User: How can a small protein grip a site made mostly of beta strands, with backbone groups to satisfy and greasy side chains beside charged ones? The target is a Vibrio sigma-fimbriae tip adhesin, and the binder has 69 residues.

Target: MKKTLLTTVLVLTSSSIFAFDYNGSNESKWDIGGSIAERCVVSTYDGGDRSTTLDLADASAQTTASVSLWCNTHSAKAKATYSSANSGDMVNEYGDKIKYLIDVDQAKNLSLATAQEVDQLTGQGTQVGHQTKSVKVTPQVTGNEFAGTYRDTITVQVAVN

Starting binder: QSSSSSGSGKGGYTSTITLRLTQGDDDDDEEELKEIEEELRKAKDPAERAALEAMRKRAKRFMARRAAQ

In silico complex, binder last:
Amino acid sequence: MKKTLLTTVLVLTSSSIFAFDYNGSNESKWDIGGSIAERCVVSTYDGGDRSTTLDLADASAQTTASVSLWCNTHSAKAKATYSSANSGDMVNEYGDKIKYLIDVDQAKNLSLATAQEVDQLTGQGTQVGHQTKSVKVTPQVTGNEFAGTYRDTITVQVAVN
Amino acid sequence: QSSSSSGSGKGGYTSTITLRLTQGDDDDDEEELKEIEEELRKAKDPAERAALEAMRKRAKRFMARRAAQ
Repeated sequence: MKKTLLTTVLVLTSSSIFAFDYNGSNESKWDIGGSIAERCVVSTYDGGDRSTTLDLADASAQTTASVSLWCNTHSAKAKATYSSANSGDMVNEYGDKIKYLIDVDQAKNLSLATAQEVDQLTGQGTQVGHQTKSVKVTPQVTGNEFAGTYRDTITVQVAVN
Repeated sequence: QSSSSSGSGKGGYTSTITLRLTQGDDDDDEEELKEIEEELRKAKDPAERAALEAMRKRAKRFMARRAAQ
């Protein structure tokens, strides 16, 4: 450690210290620091997974869940990936399929035949509130669908954008 | 650069939830309604409340439809 040079003041409590500061101040500094990793959180109303019942007699957009988004970043944006276990279909016990589209934030009529990546606004680190986004599902129904109990699972994964 | 995994030297956490879509049955409707009612007691955000109200209305419609059968 080179700080032993500070003790060169040994010469002098009385005099030479003044000469140390021809061009500046008599001070000693050390840096302190640390880091906080970037992170995002997605949740539902009560913080976990959620089940929602759809009206498959209704071909209009239906609210199925709200997702709440928060990131500790200044951008206040997250990259959210929506994917479907059945590739954008609700499937019944016989294997019959009903295709659906989703709306999230400003993205309308997304097909989950493949995973969809959406940029979403979030709450920010020092604020209490999360940004809540409605997820709406539009079943592509005509009224001629086979009987059965249809279901699917959507996974929402978020990361810092 | 992969934003969904530990990336650029500052481990960006990914956070995941699942949303289960069902046509529903008697037990699902009643449980969903209970969950919605509890969340409405806590919710302050108008957009969240509006979504919960829409879901509640749908759940009550299903329960009424089944009770009429």

Reply: The binder lays one strand between target strands and rests two helices alongside. All structures and binding outcomes here are computational predictions, with no assay behind them.

User: Binder Y13 touches target R39, D45 hydrogen-bonds to target T132, and F62 covers target T53, L54 and D55. After Y13K, D45N and F62W, is binding more or less avid?

Reply: Less avid, the prediction says. No reliable pose emerges, so the cause is unclear, and the starting binder remains the template, the best design so far.

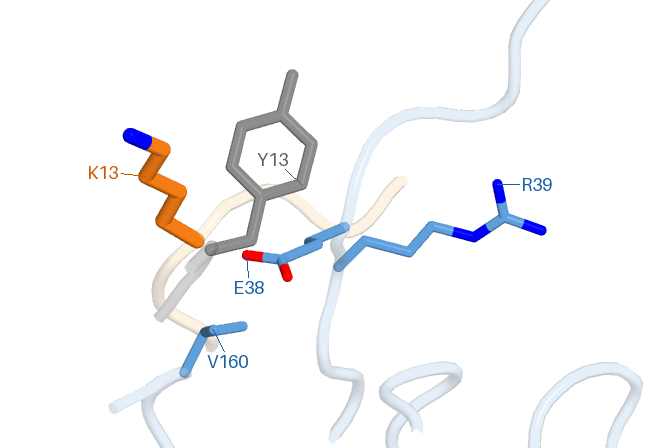
Y13K near target E38, R39 and V160, with the old side chain gray, the new one orange and target residues blue. Here and below, any dashes link polar atoms that lie close in one sampled model; the description keeps to bonds found in a majority of the models.

User: T22 pairs with the target backbone at T52 and L54; M55 contacts target Y45, T63 and T64. T22E with M55H would impair recognition. True?

Reply: True, predicted recognition suffers badly, leaving no dependable pose. Either added charge on the strand or lost nonpolar packing could be responsible.

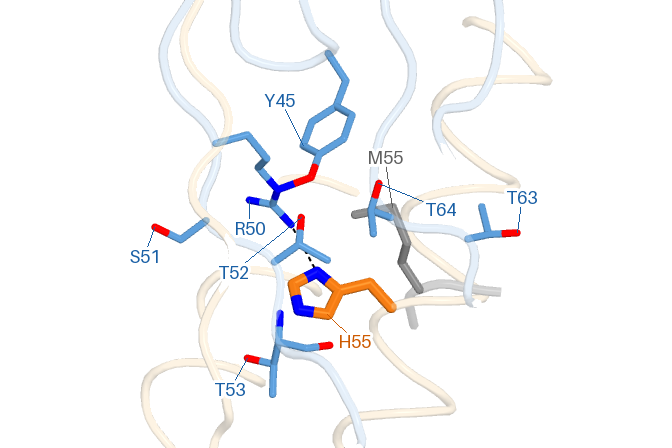
M55H near target Y45, T63 and T64.

User: Is F62L alone, at that patch of target T53, L54 and D55, predicted to bind more strongly?

Reply: Yes, and it becomes the template. Leucine keeps T53 and D55, while binder K42 and A43 gain backbone hydrogen bonds to target Y45. A smaller side chain may let the helices settle better.

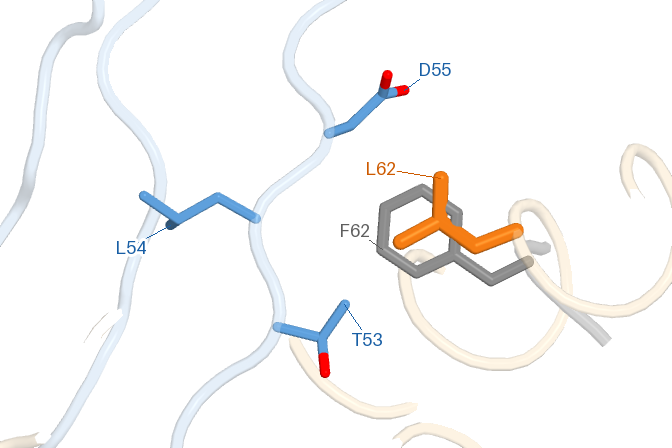
F62L beside target T53, L54 and D55.

User: I17 contacts target V42, S43, G48 and V156. I'm considering ordering I17V: better or worse?

Reply: Neither; predicted binding is about the same, so the template stays. Valine, also branched and suited to strands, keeps all four contacts.

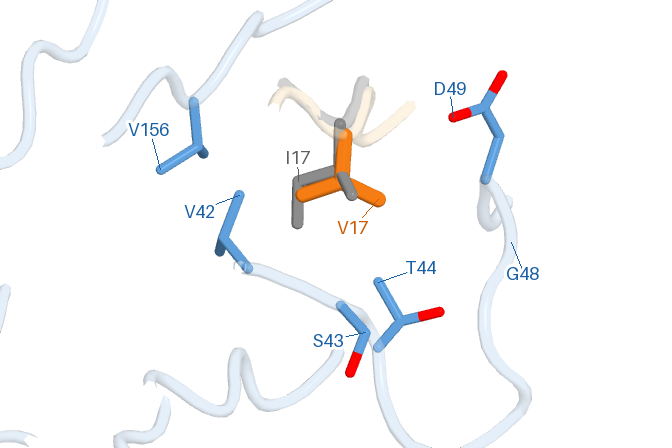
I17V among target V42, S43, G48 and V156.

User: E32 hydrogen-bonds to target T53, A51 grazes target T63, and R58 bonds to both their backbones. My supervisor asks: do E32D, A51M and R58I make a better binder?

Reply: No, a much poorer one is predicted, without a credible pose. Isoleucine cannot supply arginine's side-chain hydrogen bonds, though the other mutations may also hurt.

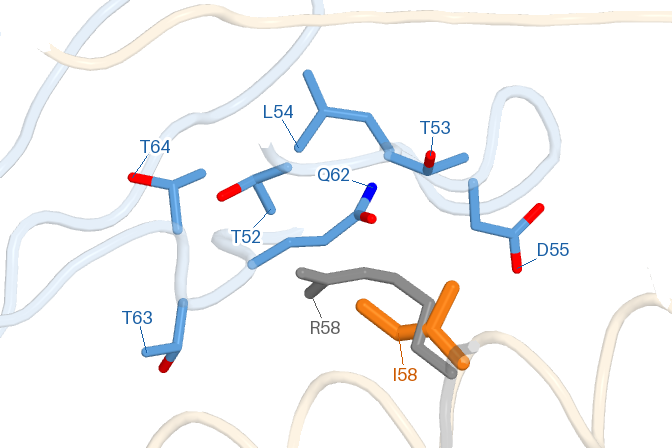
R58I near target T53, D55, Q62 and T63.

User: D28 grazes target T53, and E48 lies against target Y45 and T132. What's the verdict on D28H with E48I?

Reply: No real change in predicted binding, so neither is kept. Both retain their contacts, suggesting neither position strictly needs an acid.

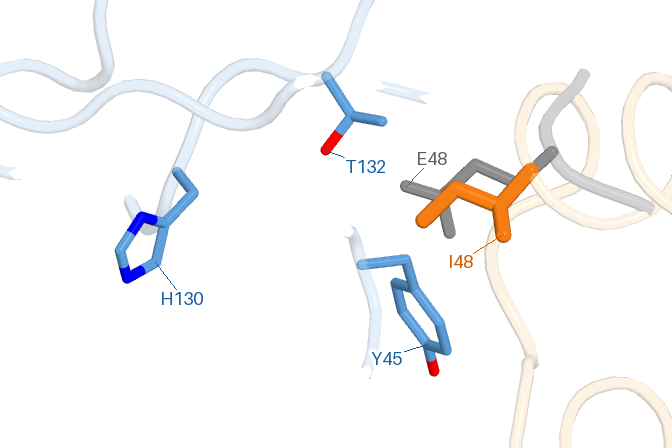
E48I near target Y45, H130 and T132.

User: A43 and E48 both touch target Y45, and R61 forms a salt bridge with target D55. After A43W, E48T and R61Y, is binding more or less avid?

Reply: Far less avid, by prediction, and the pose is uncertain. Tryptophan might crowd Y45, and tyrosine cannot form the salt bridge, but neither effect is isolated.

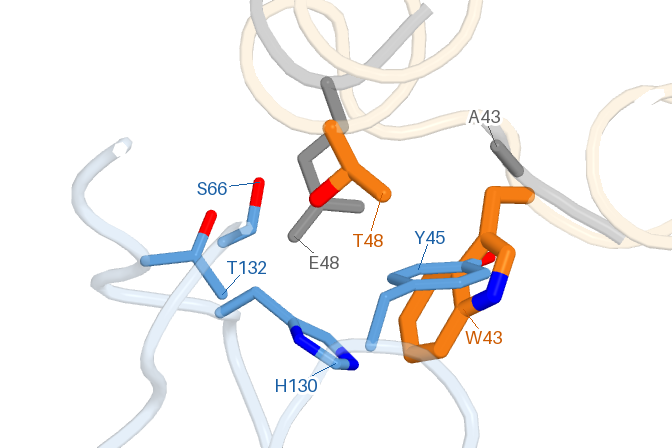
E48T and A43W laid onto the earlier pose, near target Y45, S66 and T132.

User: T18 hydrogen-bonds to target D49 and touches target T153; D28 hardly reaches target T53. T18K with D28E would impair recognition. True?

Reply: Not true; predicted recognition improves, and both join the template. K18 lies against the acidic D49, and the longer E28 forms a salt bridge with target R151. Either charge match could explain the gain.

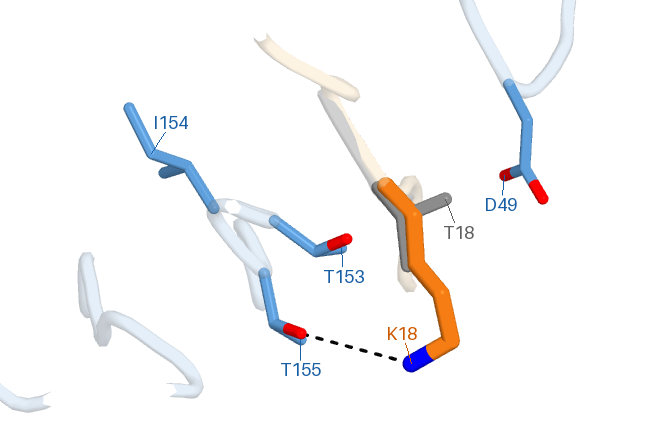
T18K beside target D49 and T153.

User: L21 nestles among target L54, T64, Y100, V137 and I154, and R58 bonds to the target backbone at T53 and T63. Is L21R with R58Q predicted to bind more strongly?

Reply: No, far more weakly. R21 abandons the pocket for target L56 and Y150, and Q58 loses the T63 bond. A greasy pocket probably rejects the charge, although R58Q may share the blame.

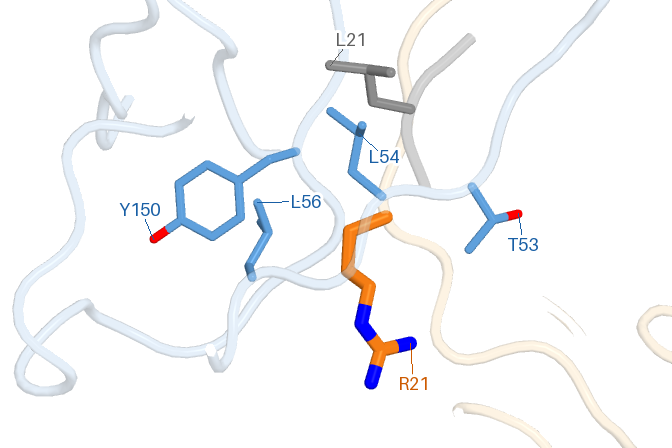
L21R near target L54, L56 and Y150, with the old binder laid onto the new pose.

User: Y13 rests on target R39 and C40, and D29 hydrogen-bonds to target T53. Before I order Y13D with D29E, is it better or worse?

Reply: About the same in the prediction, so the template holds. D13 touches target V41 instead, and E29 only skims T53. Neither original contact seems essential.

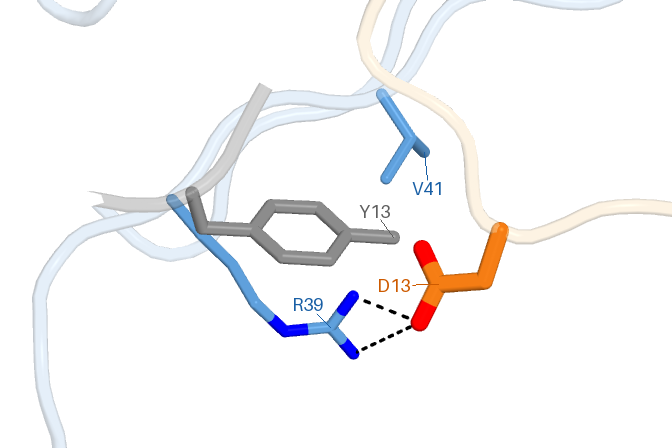
Y13D near target R39 and V41, with the old binder laid onto the new pose.

User: D29 still bonds to target T53, and A54 just brushes target T63. Is D29E with A54S a better binder?

Reply: No, it is predicted to be on par and is set aside. E29 again loses the hydrogen bond, while S54 stays peripheral, probably too little involved to matter.

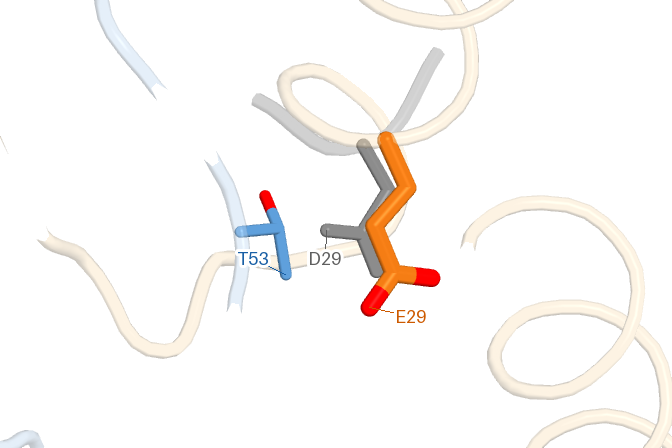
D29E beside target T53.

User: S15 hydrogen-bonds to the backbone of target V42, K18 lies against target D49, and I36 grazes target R50. What's the verdict on S15A, K18E and I36L?

Reply: Unfavorable: much weaker predicted binding and no trustworthy pose. Alanine lacks serine's hydroxyl and E18 might repel D49, but the three effects cannot be separated.

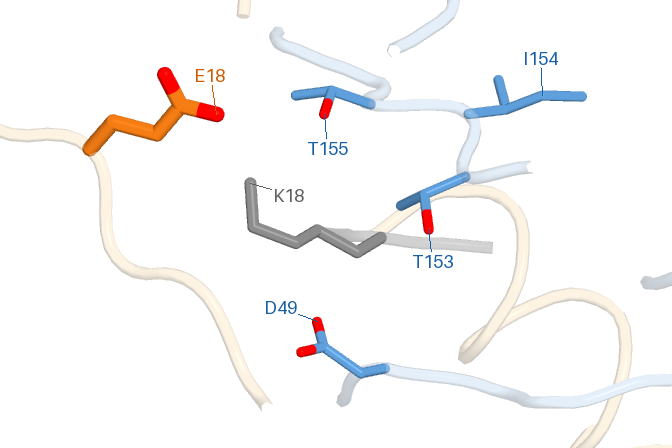
K18E laid onto the earlier pose, near target D49 and T153.

User: Q23 touches target L56 and bonds to the target backbone at Y150; D29 bonds to target T53. After Q23N and D29L, is binding more or less avid?

Reply: More avid, the model suggests, and both enter the template. N23 adds a hydrogen bond to the backbone of target G148 and nestles against target T149 and Y150, while L29 leans on T53. The shorter amide may fit this loop better, though leucine could contribute too.

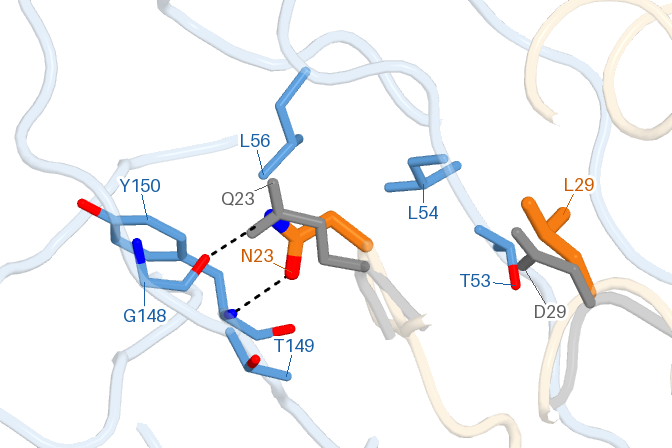
Q23N and D29L near target T53, L56, G148, T149 and Y150.

User: Y13 touches target R39, and L62 touches target D55. Y13Q with L62Y would impair recognition. True?

Reply: True, predicted recognition falls, so both are dropped. Q13 makes only glancing contacts, Y62 covers target T53 and D55, and binder R61 loses its salt bridge to D55. Since position 13 tolerates aspartate and leucine beats phenylalanine at 62, the ring at 62 is the likelier cause.

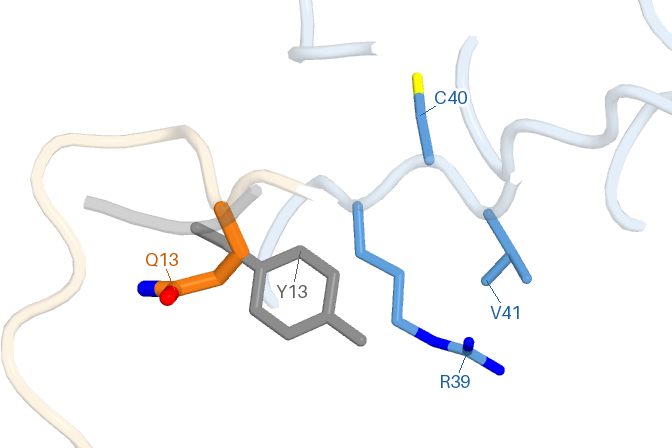
Y13Q near target R39, C40 and V41.

User: I17 sits against target V42 and V156. T22 pairs with target T52 and L54 and hydrogen-bonds to target Y150 and R151. Is I17V with T22S predicted to bind more strongly?

Reply: No, it appears comparable and is not adopted. V17 keeps its contacts, and S22 loses the Y150 and R151 bonds but retains the backbone pairing, which may matter more.

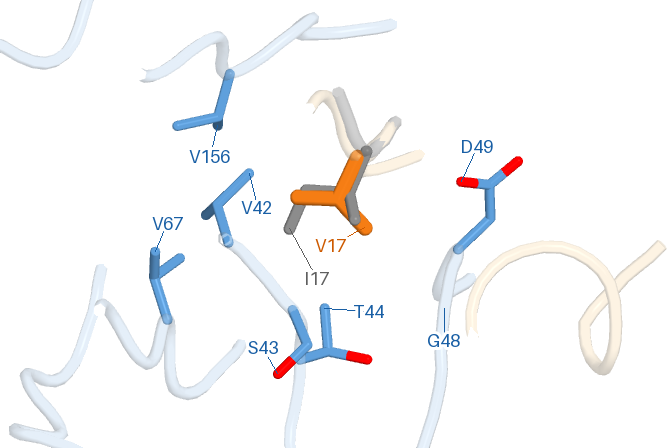
I17V among target V42, S43, V67 and V156.

User: S5 has no lasting target contact. Would S5E be a better or worse one to order?

Reply: Neither; predicted binding holds level, and the template stands. E5 also makes no lasting contact, so its charge probably has little to act on.

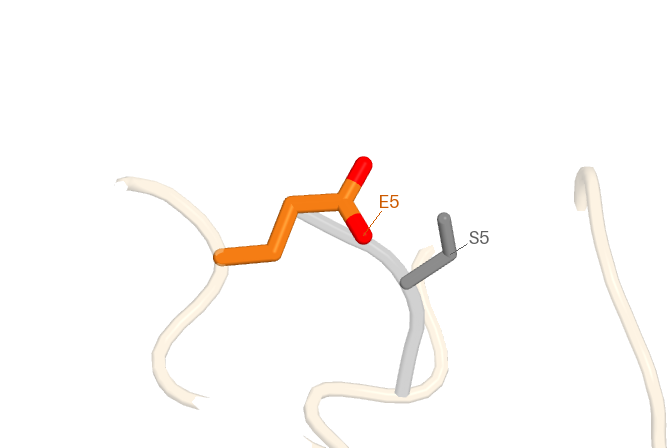
S5E, with the old binder laid onto the new pose and no target residue close enough to draw.

User: S2 has no stable target contact, I17 touches target V42 and V156, and E48 rests on target Y45 and T132. Do S2L, I17V and E48D make a better binder?

Reply: Yes, it is predicted to be better and becomes the template. L2 remains unengaged, V17 adds target T44, and D48 hydrogen-bonds to target S66, while binder D45 and A47 engage T132. I17V alone is neutral, so E48D is a plausible but unproven source of the gain.

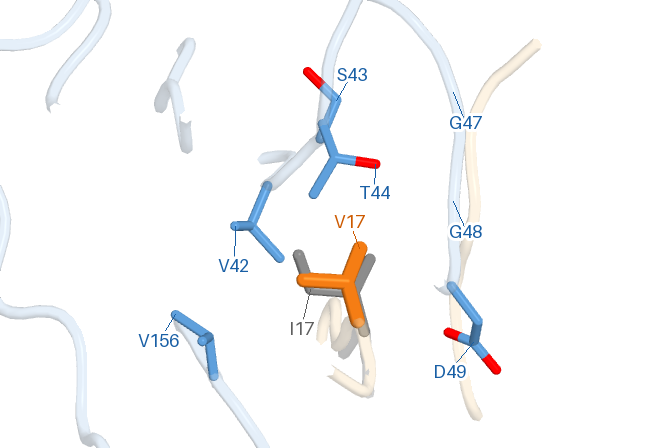
I17V among target V42, S43, T44, G48 and V156.

User: Which design is best overall?

Reply: That one, with far better predicted binding than the start and a confidently modelled interface. It carries S2L, I17V, T18K, Q23N, D28E, D29L, E48D and F62L.

Final binder: QLSSSSGSGKGGYTSTVKLRLTNGDDDELEEELKEIEEELRKAKDPADRAALEAMRKRAKRLMARRAAQ

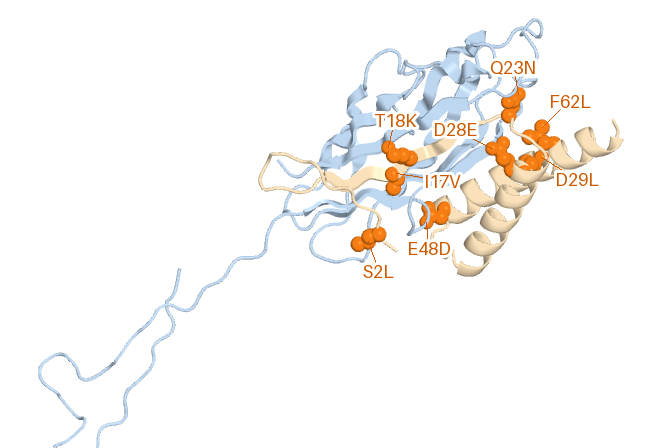
The final complex, target pale blue and binder pale orange, with side chains that differ from the start as orange spheres.

User: So what does this target want from a binder?

Reply: The predictions favor a strand, binder residues 15 to 23, paired with the target backbone on both sides. It uses serine at 15, valine or isoleucine at 17, leucines at 19 and 21 for the greasy groove, threonine or serine at 22, and asparagine at 23.

Around it, they favor complementary charges: binder K18 and R20 by target D49, E28 by target R151, E35 and E39 by target R50, and R61 and R65 by target D55. Binder E32, R58 and D48 supply hydrogen bonds, while M55 and L62 provide nonpolar packing.

They disfavor an aromatic ring at binder position 62. Charge at 21, acids at 18 or 22, and replacing M55 or R58 also look risky, though that evidence comes only from combined mutations.